Mutating a minibinder against a cricket fibroblast growth factor

The target is fibroblast growth factor 1, isoform X1, from the Mormon cricket Anabrus simplex, and the binder is a helical miniprotein of 76 residues. The structures and effects described here are all computed predictions, judged at the binding interface, and none has been measured.

Target sequence: MSTRSCVTVFVLLLSRLCIDRFEFTSGEWPQPVREGNPHFNRRLQLVSETGYYLTILPNGHVKGADEDSDPYTILDVLAAGVGKVKLRGVETGLYLAMDDRGILYGSDDHQDGSTVFIERPFAQYNTYESKEHRGWFVAIRKNGTAKPGPHTKLSQKSTKFLPVRGD

Starting binder: DLQKLFAEAEKAIKAGRDLLKAKKKTMPKQRDVKFNLLEAIHNLEKAAPDNPRARAYIAQQKEIVRKISEEMRASQ

This is the structural model for those sequences.
């Protein structure tokens, strides 16, 4: 992939109109994504720029972890429409969700709209904006706790995640 | 610019090796050094996954990450 190919073109706030095609990804379809889908289900960990692995615990708590071998840090990234994803903890089967107060939690209801996030690149990182609560982002604080959506901004390290493929 | 990414990998490797030699370590410092290694790995994997020199840097960085993770576990 060429060093030049990716960068400057993407900042378009353009509509979907025809511009969206570009990355072109494929479908514009907002279709339910089958678990283990052919997107190769992008099994990975997400490490915040604050240095923590995003974790969905069995009791539904969401936090950061330091331990890269912690099974609760392993996620499937499932497509949920163009530029949209769901993030499912592999060990728990719970989907990352954000409630009306901006609190992150693990949900067992994959059809819940609170589980849909808009995934956008930001340099080498990704950000995850709640679809239902635009302007609120997934974030892990420097102390490892989840940051409530209302306190999140794209300028913060806490909202930027580096995707790391597991071995 | 692959040359820049190699330089960043070398810097991350040096920082990681220095940290492993250090007698006193703090979790915030370990976390920061580990993150910089992960970032350098990611950038090389994205830019030049089949380049033999990039693969060598990635392998070195992954081993350092593993050792830092072991030390972080032991210091809990």
């Amino acid at each position: 992939m060429s060093t030049r190919s990716c960068v400057t073109v993407f900042v378009l706030l353009l509509s979907r109109l025809c511009i969206d095609r570009f990355e072109f990804t494929s479908g514009e379809w907002p279709q339910p994504v089958r678990e283990g889908n052919p997107h190769f289900n992008r099994r990975l960990q997400l490490v915040s720029e604050t240095g923590y692995y995003l974790t969905i615990l069995p009791n539904g708590h969401v936090k950061g972890a330091d331990e890269d071998s912690d099974p609760y840090t392993i996620l499937d990234v499932l497509a949920a429409g163009v530029g949209k994803v769901k993030l499912r903890g592999v060990e728990t089967g719970l989907y990352l969700a954000m409630d009306d107060r901006g609190i992150l939690y693990g949900s067992d209801d994959h059809q819940d709209g609170s589980t849909v996030f808009i995934e956008r690149p930001f340099a080498q990182y990704n950000t995850y904006e709640s679809k239902e609560h635009r302007g609120w982002f997934v974030a892990i604080r420097k102390n490892g706790t989840a940051k409530p959506g209302p306190h999140t901004k794209l300028s913060q390290k806490s909202t930027k995640f580096l995707p790391v493929r597991g071995d | 610019d692959l040359q820049k990414l190699f330089a960043e990998a070398e810097k991350a490797i040096k920082a990681g090796r220095d940290l492993l030699k250090a007698k006193k370590k703090t979790m915030p410092k370990q976390r920061d050094v580990k993150f910089n290694l992960l970032e350098a790995i990611h950038n090389l994997e994205k830019a030049a996954p089949d380049n033999p020199r990039a693969r060598a840097y990635i392998a070195q960085q992954k081993e350092i990450v593993r050792k830092i993770s072991e030390e972080m576990r032991a210091s809990q």

The site on the target combines strand residues, including Val47, Tyr52, Tyr53, Tyr125, Leu162 and Pro163, with loops, one of which carries the acidic run Asp66, Glu67 and Asp68. The binder meets it with its second and third helices. From helix 2, Arg31 and Lys34 form salt bridges with target Asp66 and Asp68, respectively. Phe35 lies against target Val47, Glu49, Tyr125 and Leu162, while Glu39 and His42 reach the region around target Gln124. From helix 3, Ser69, Met72 and Arg73 meet the acidic loop. Each mutant is made from the working design, the best one so far, and compared with it.

1. The K34F mutant is predicted to be a far worse binder than the starting design. Lys34, in helix 2, rests against target Tyr53, hydrogen-bonds to the backbone of Asp66 and pairs with Asp68. With phenylalanine there, the binder cannot be placed reliably, so there are no new contacts to interpret. A phenyl ring offers neither charge nor a hydrogen-bond donor, which probably makes it a poor partner for the acidic loop.

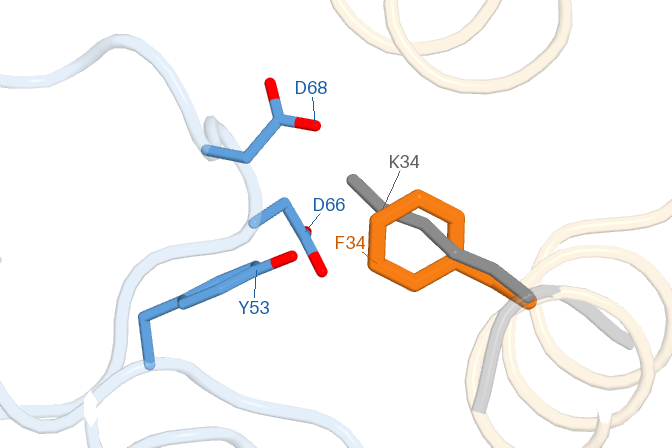
K34F, with the mutant laid onto the earlier design's pose, showing the old side chain in gray, the new one in orange and target Tyr53, Asp66 and Asp68 in blue. Here and below, any dashes link polar atoms that lie close in one sampled model; the text counts only contacts that most of the models share.

2. With M27R, the binder's predicted affinity rises. Met27, in helix 2, only grazes target Asp66, whereas arginine forms a salt bridge with it, and binder Arg31 also settles against that aspartate. The likely explanation is that, in this design, the acidic loop has room for another positive partner. The mutation is carried into the working design.

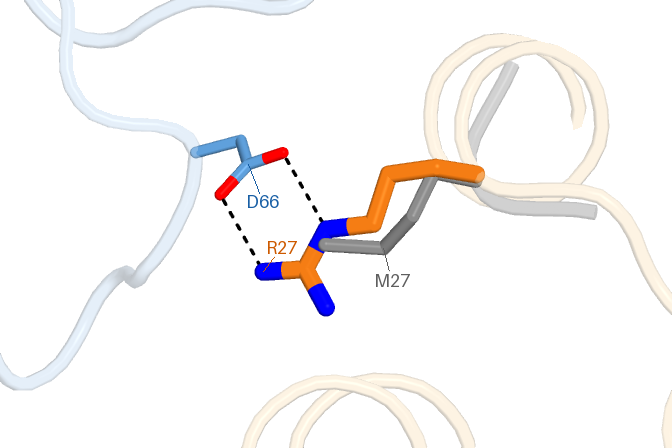
M27R beside target Asp66.

3. The K34R mutant is expected to bind more tightly than the working design. With Arg27 in place, Lys34 retains only its salt bridge to target Asp68. Arginine keeps that bridge and recovers both the contact with Tyr53 and the hydrogen bond to the Asp66 backbone. Binder Leu38 now meets target Val47 and binder Glu39 lies against Tyr125, although Arg31 sits less snugly on Asp66. The longer side chain and broad guanidinium group probably let arginine serve the aromatic ring and the acidic loop at once. K34R joins M27R in the working design.

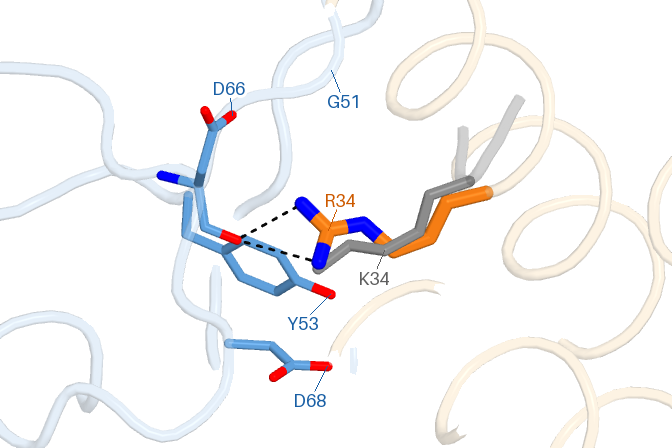
K34R with target Gly51, Tyr53, Asp66 and Asp68.

4. In the L38K mutant, predicted recognition of the target is much poorer. Leu38, in helix 2, makes a hydrophobic contact with target Val47, which lysine abandons for Tyr53. Binder Arg34 loses its own contact with Tyr53 and Glu39 loosens against Tyr125, while Arg31 moves closer to Asp66. The mutation seems to put a charge where nonpolar contact is needed, and the lysine may also crowd its neighbor Arg34. The working design keeps leucine.

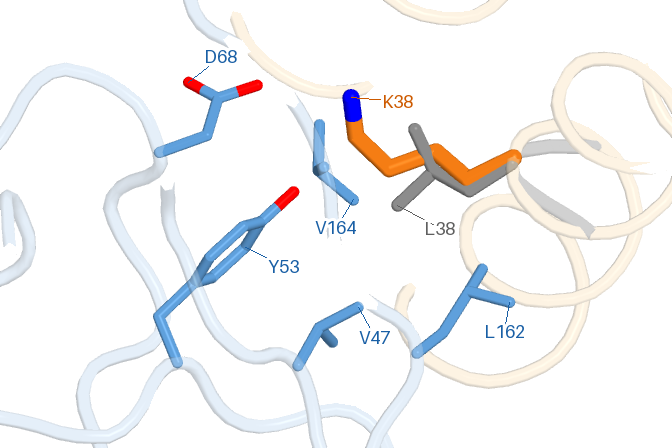
L38K with target Val47, Tyr53, Asp68, Leu162 and Val164.

5. V65F appears detrimental to binding in the prediction. Val65, in helix 3, just brushes target Asp68, and phenylalanine presses against it. Binder Phe35 gains a contact with Gly51, but Ser69 loses its hydrogen bond to Asp68, Arg34 leaves Tyr53 and Glu39 loosens against Tyr125. A large nonpolar ring beside a carboxylate presumably disturbs more than it adds. Valine stays.

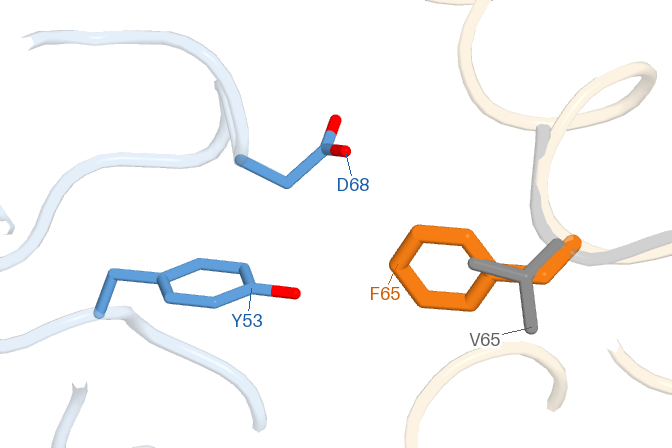
V65F with target Tyr53 and Asp68.

6. The S69Y mutant is modelled as a far weaker binder than the working design. Ser69, in helix 3, hydrogen-bonds to target Asp68, and tyrosine bonds to both Asp68 and Tyr53. However, binder Arg34 gives up its salt bridge with Asp68, turning to Asp66 and the Gly51 backbone. Binder Arg31 draws closer to Asp66, but Leu38 comes off Val47 and Met72 off Asp66. The ring is probably too bulky here, gaining its hydrogen bonds at the expense of the surrounding fit. Serine is retained.

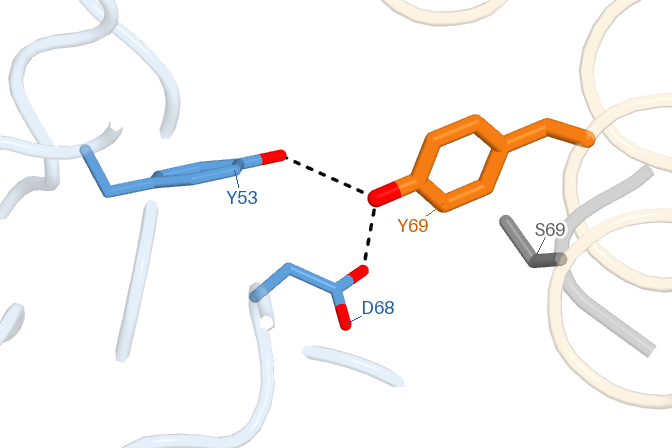
S69Y, with the old binder laid onto the new pose, beside target Tyr53 and Asp68.

7. The K46L mutation leaves predicted affinity about where it was. Neither lysine nor leucine at this helix 2 position makes a persistent contact with the target, which probably explains why removing the charge matters so little. The working design is unchanged.

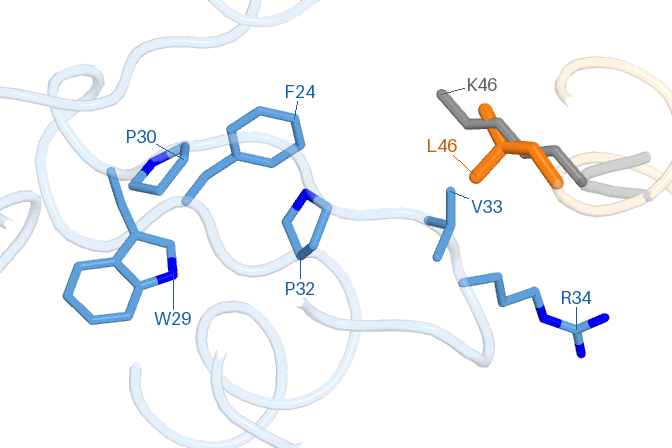
K46L with the target's Phe24, Trp29, Pro30, Pro32, Val33 and Arg34.

8. The H42A mutant is expected to bind about as well as the working design. His42, in helix 2, lies against target Leu162 and Pro163, whereas alanine only skims Leu162. Losing the ring costs little, suggesting that this contact bears little of the load. With no gain, the mutation is not kept.

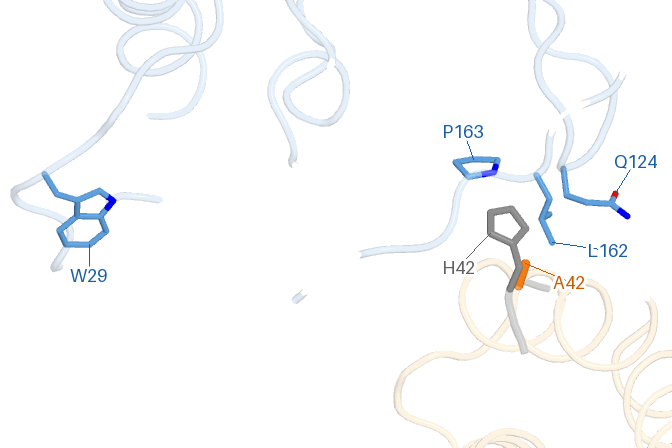
H42A with target Trp29, Gln124, Leu162 and Pro163.

9. In the N36D mutant, predicted recognition is about equal to that of the working design. Position 36, also in helix 2, has no lasting contact with the target as either asparagine or aspartate, so the new negative charge is presumably too remote to matter. Asparagine stays.

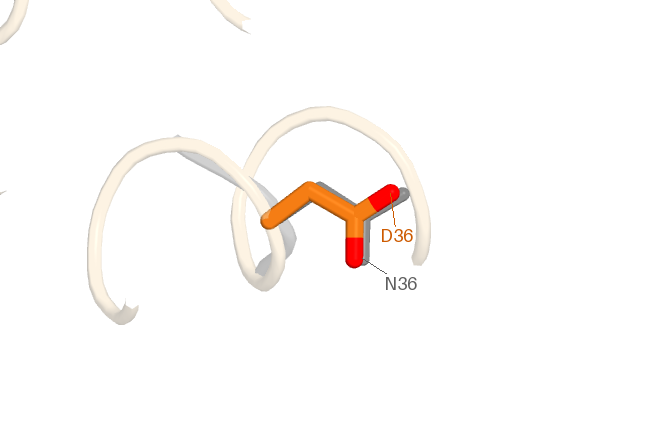
N36D, with no target residue close enough to be drawn.

10. E39R appears inconsequential for predicted binding. Glu39, in helix 2, lies against target Gln124 and Tyr125 and hydrogen-bonds to both. Arginine still touches both but bonds only to Tyr125. Elsewhere, binder Arg31 closes on Asp66 and Arg34 leaves Tyr53. These target partners are uncharged, so a long polar side chain of either sign can apparently serve. The working design keeps glutamate.

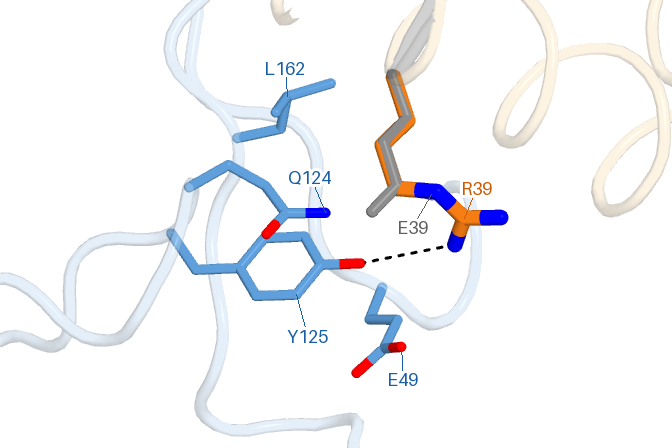
E39R with target Glu49, Gln124, Tyr125 and Leu162.

11. The R31Q mutant is predicted to be a worse binder than the working design. Arg31, in helix 2, lies across target Gly51 and Tyr52, hydrogen-bonds to Tyr52 and forms a salt bridge with Asp66. Glutamine merely rests against Tyr52, and binder Leu38 also loses Val47. Being shorter and neutral, glutamine probably cannot link the strand to the acidic loop as arginine does. Arg31 remains.

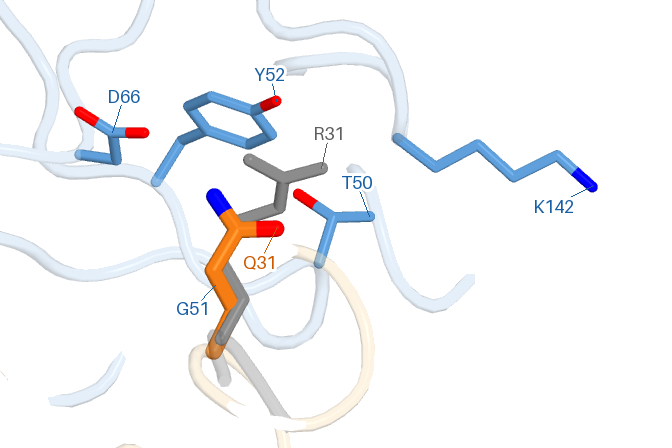
R31Q with target Thr50, Gly51, Tyr52, Asp66 and Lys142.

12. With S69I, computed affinity falls. Isoleucine cannot replace the serine's hydrogen bond and scarcely reaches target Asp68, and the binder shifts on the target. As with tyrosine, binder Arg34 picks up Asp66 and the Gly51 backbone, Arg31 nears Asp66, and Leu38 and Met72 lose their contacts. Binder Arg73 also lifts off Glu67. Since tyrosine can hydrogen-bond and fares badly too, small size seems to matter here as well as polarity. Serine again stays.

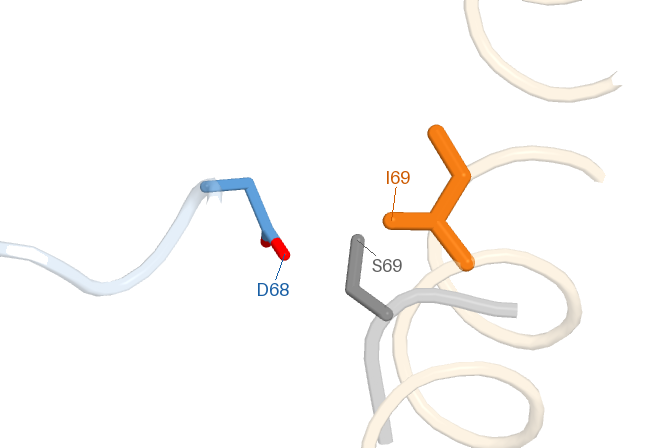
S69I, with the old binder laid onto the new pose, beside target Asp68.

13. The N43S mutant is likely, by the prediction, to bind about as well as the working design. Both residues make only glancing contact with target Gln124 from helix 2. Binder His42 gains a contact with Gln124 and a hydrogen bond to the Pro163 backbone, to no evident benefit, which fits its apparently minor role. The mutation is not adopted.

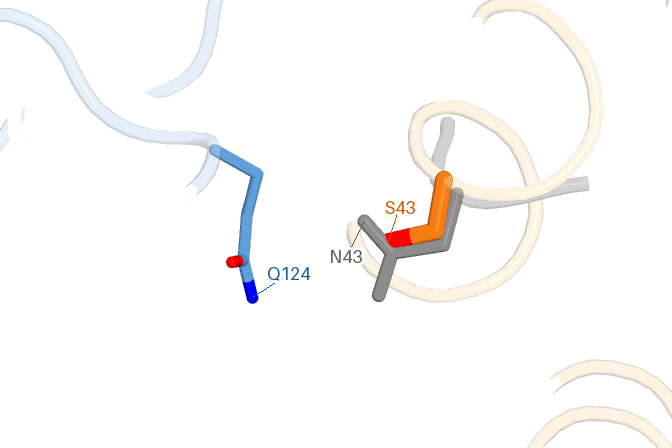
N43S beside target Gln124.

14. In the R27I mutant, modelled recognition of the target is essentially unchanged. Arg27 lies against target Asp66 and forms a salt bridge with it, while isoleucine hardly meets it. Binder Arg34 now pairs with Asp66 and Phe35 reaches Gly51, though Arg34 leaves Tyr53 and Glu39 loosens against Tyr125. Arg34 may be compensating for the lost bridge, which would explain why a charge that helped alongside Lys34 is now dispensable. The working design keeps Arg27.

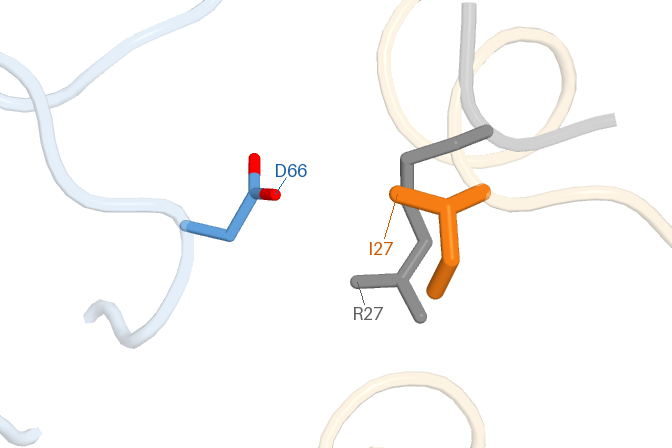
R27I beside target Asp66.

15. R27V appears to make little difference to predicted binding. Valine likewise gives up the salt bridge and only brushes target Asp66. Again binder Arg34 pairs with that aspartate and leaves Tyr53, and Phe35 gains Gly51. This supports the idea that Asp66 benefits from positive partners but that position 27 need not supply one. The mutation is not kept.

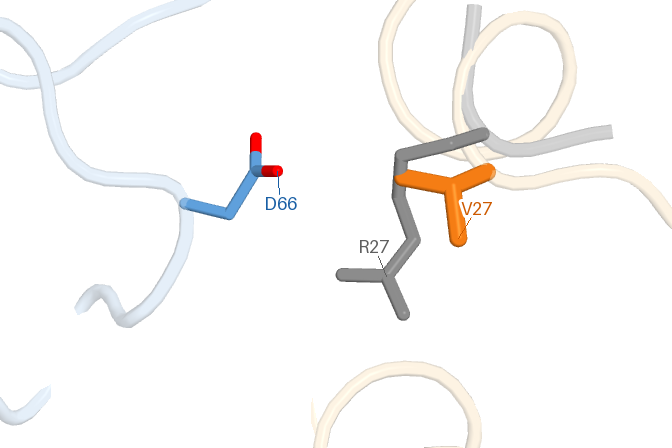
R27V beside target Asp66.

The best design overall carries M27R and K34R. It is predicted to bind far better than the starting design, and its interface is modelled with confidence.

Final binder: DLQKLFAEAEKAIKAGRDLLKAKKKTRPKQRDVRFNLLEAIHNLEKAAPDNPRARAYIAQQKEIVRKISEEMRASQ

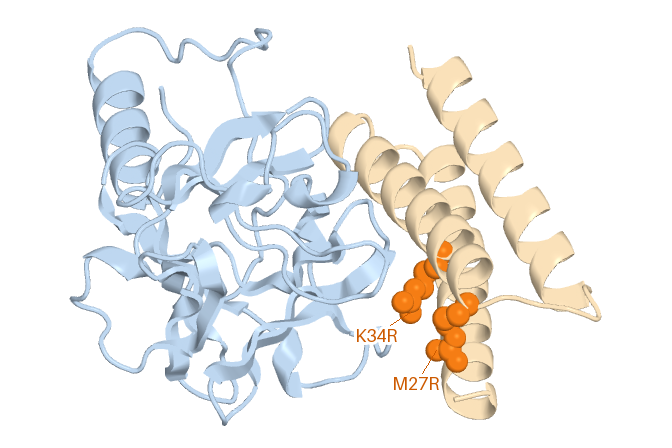
The whole final complex, with the target in pale blue, the binder in pale orange and the side chains that differ from the start as orange spheres.

For this target, the predictions favor long, positively charged side chains that span the acidic loop and the neighboring tyrosines. Binder Arg31 links target Tyr52 to Asp66, and binder Arg34 links Tyr53 to Asp68. Arginine at binder position 27 adds a bridge to Asp66, though isoleucine or valine does about as well once Arg34 is present. The predictions also favor nonpolar leucine at binder position 38, against target Val47, and small, polar serine at 69, against Asp68. Binder Phe35, Met72 and Arg73 complete the interface, but they were never mutated, so their importance is untested.

Binder positions 36, 39, 42, 43 and 46 tolerate the substitutions tried. The changes to avoid, according to the predictions, are phenylalanine at 34, glutamine at 31, lysine at 38, and bulkier side chains at 65 or 69, where helix 3 meets target Asp68.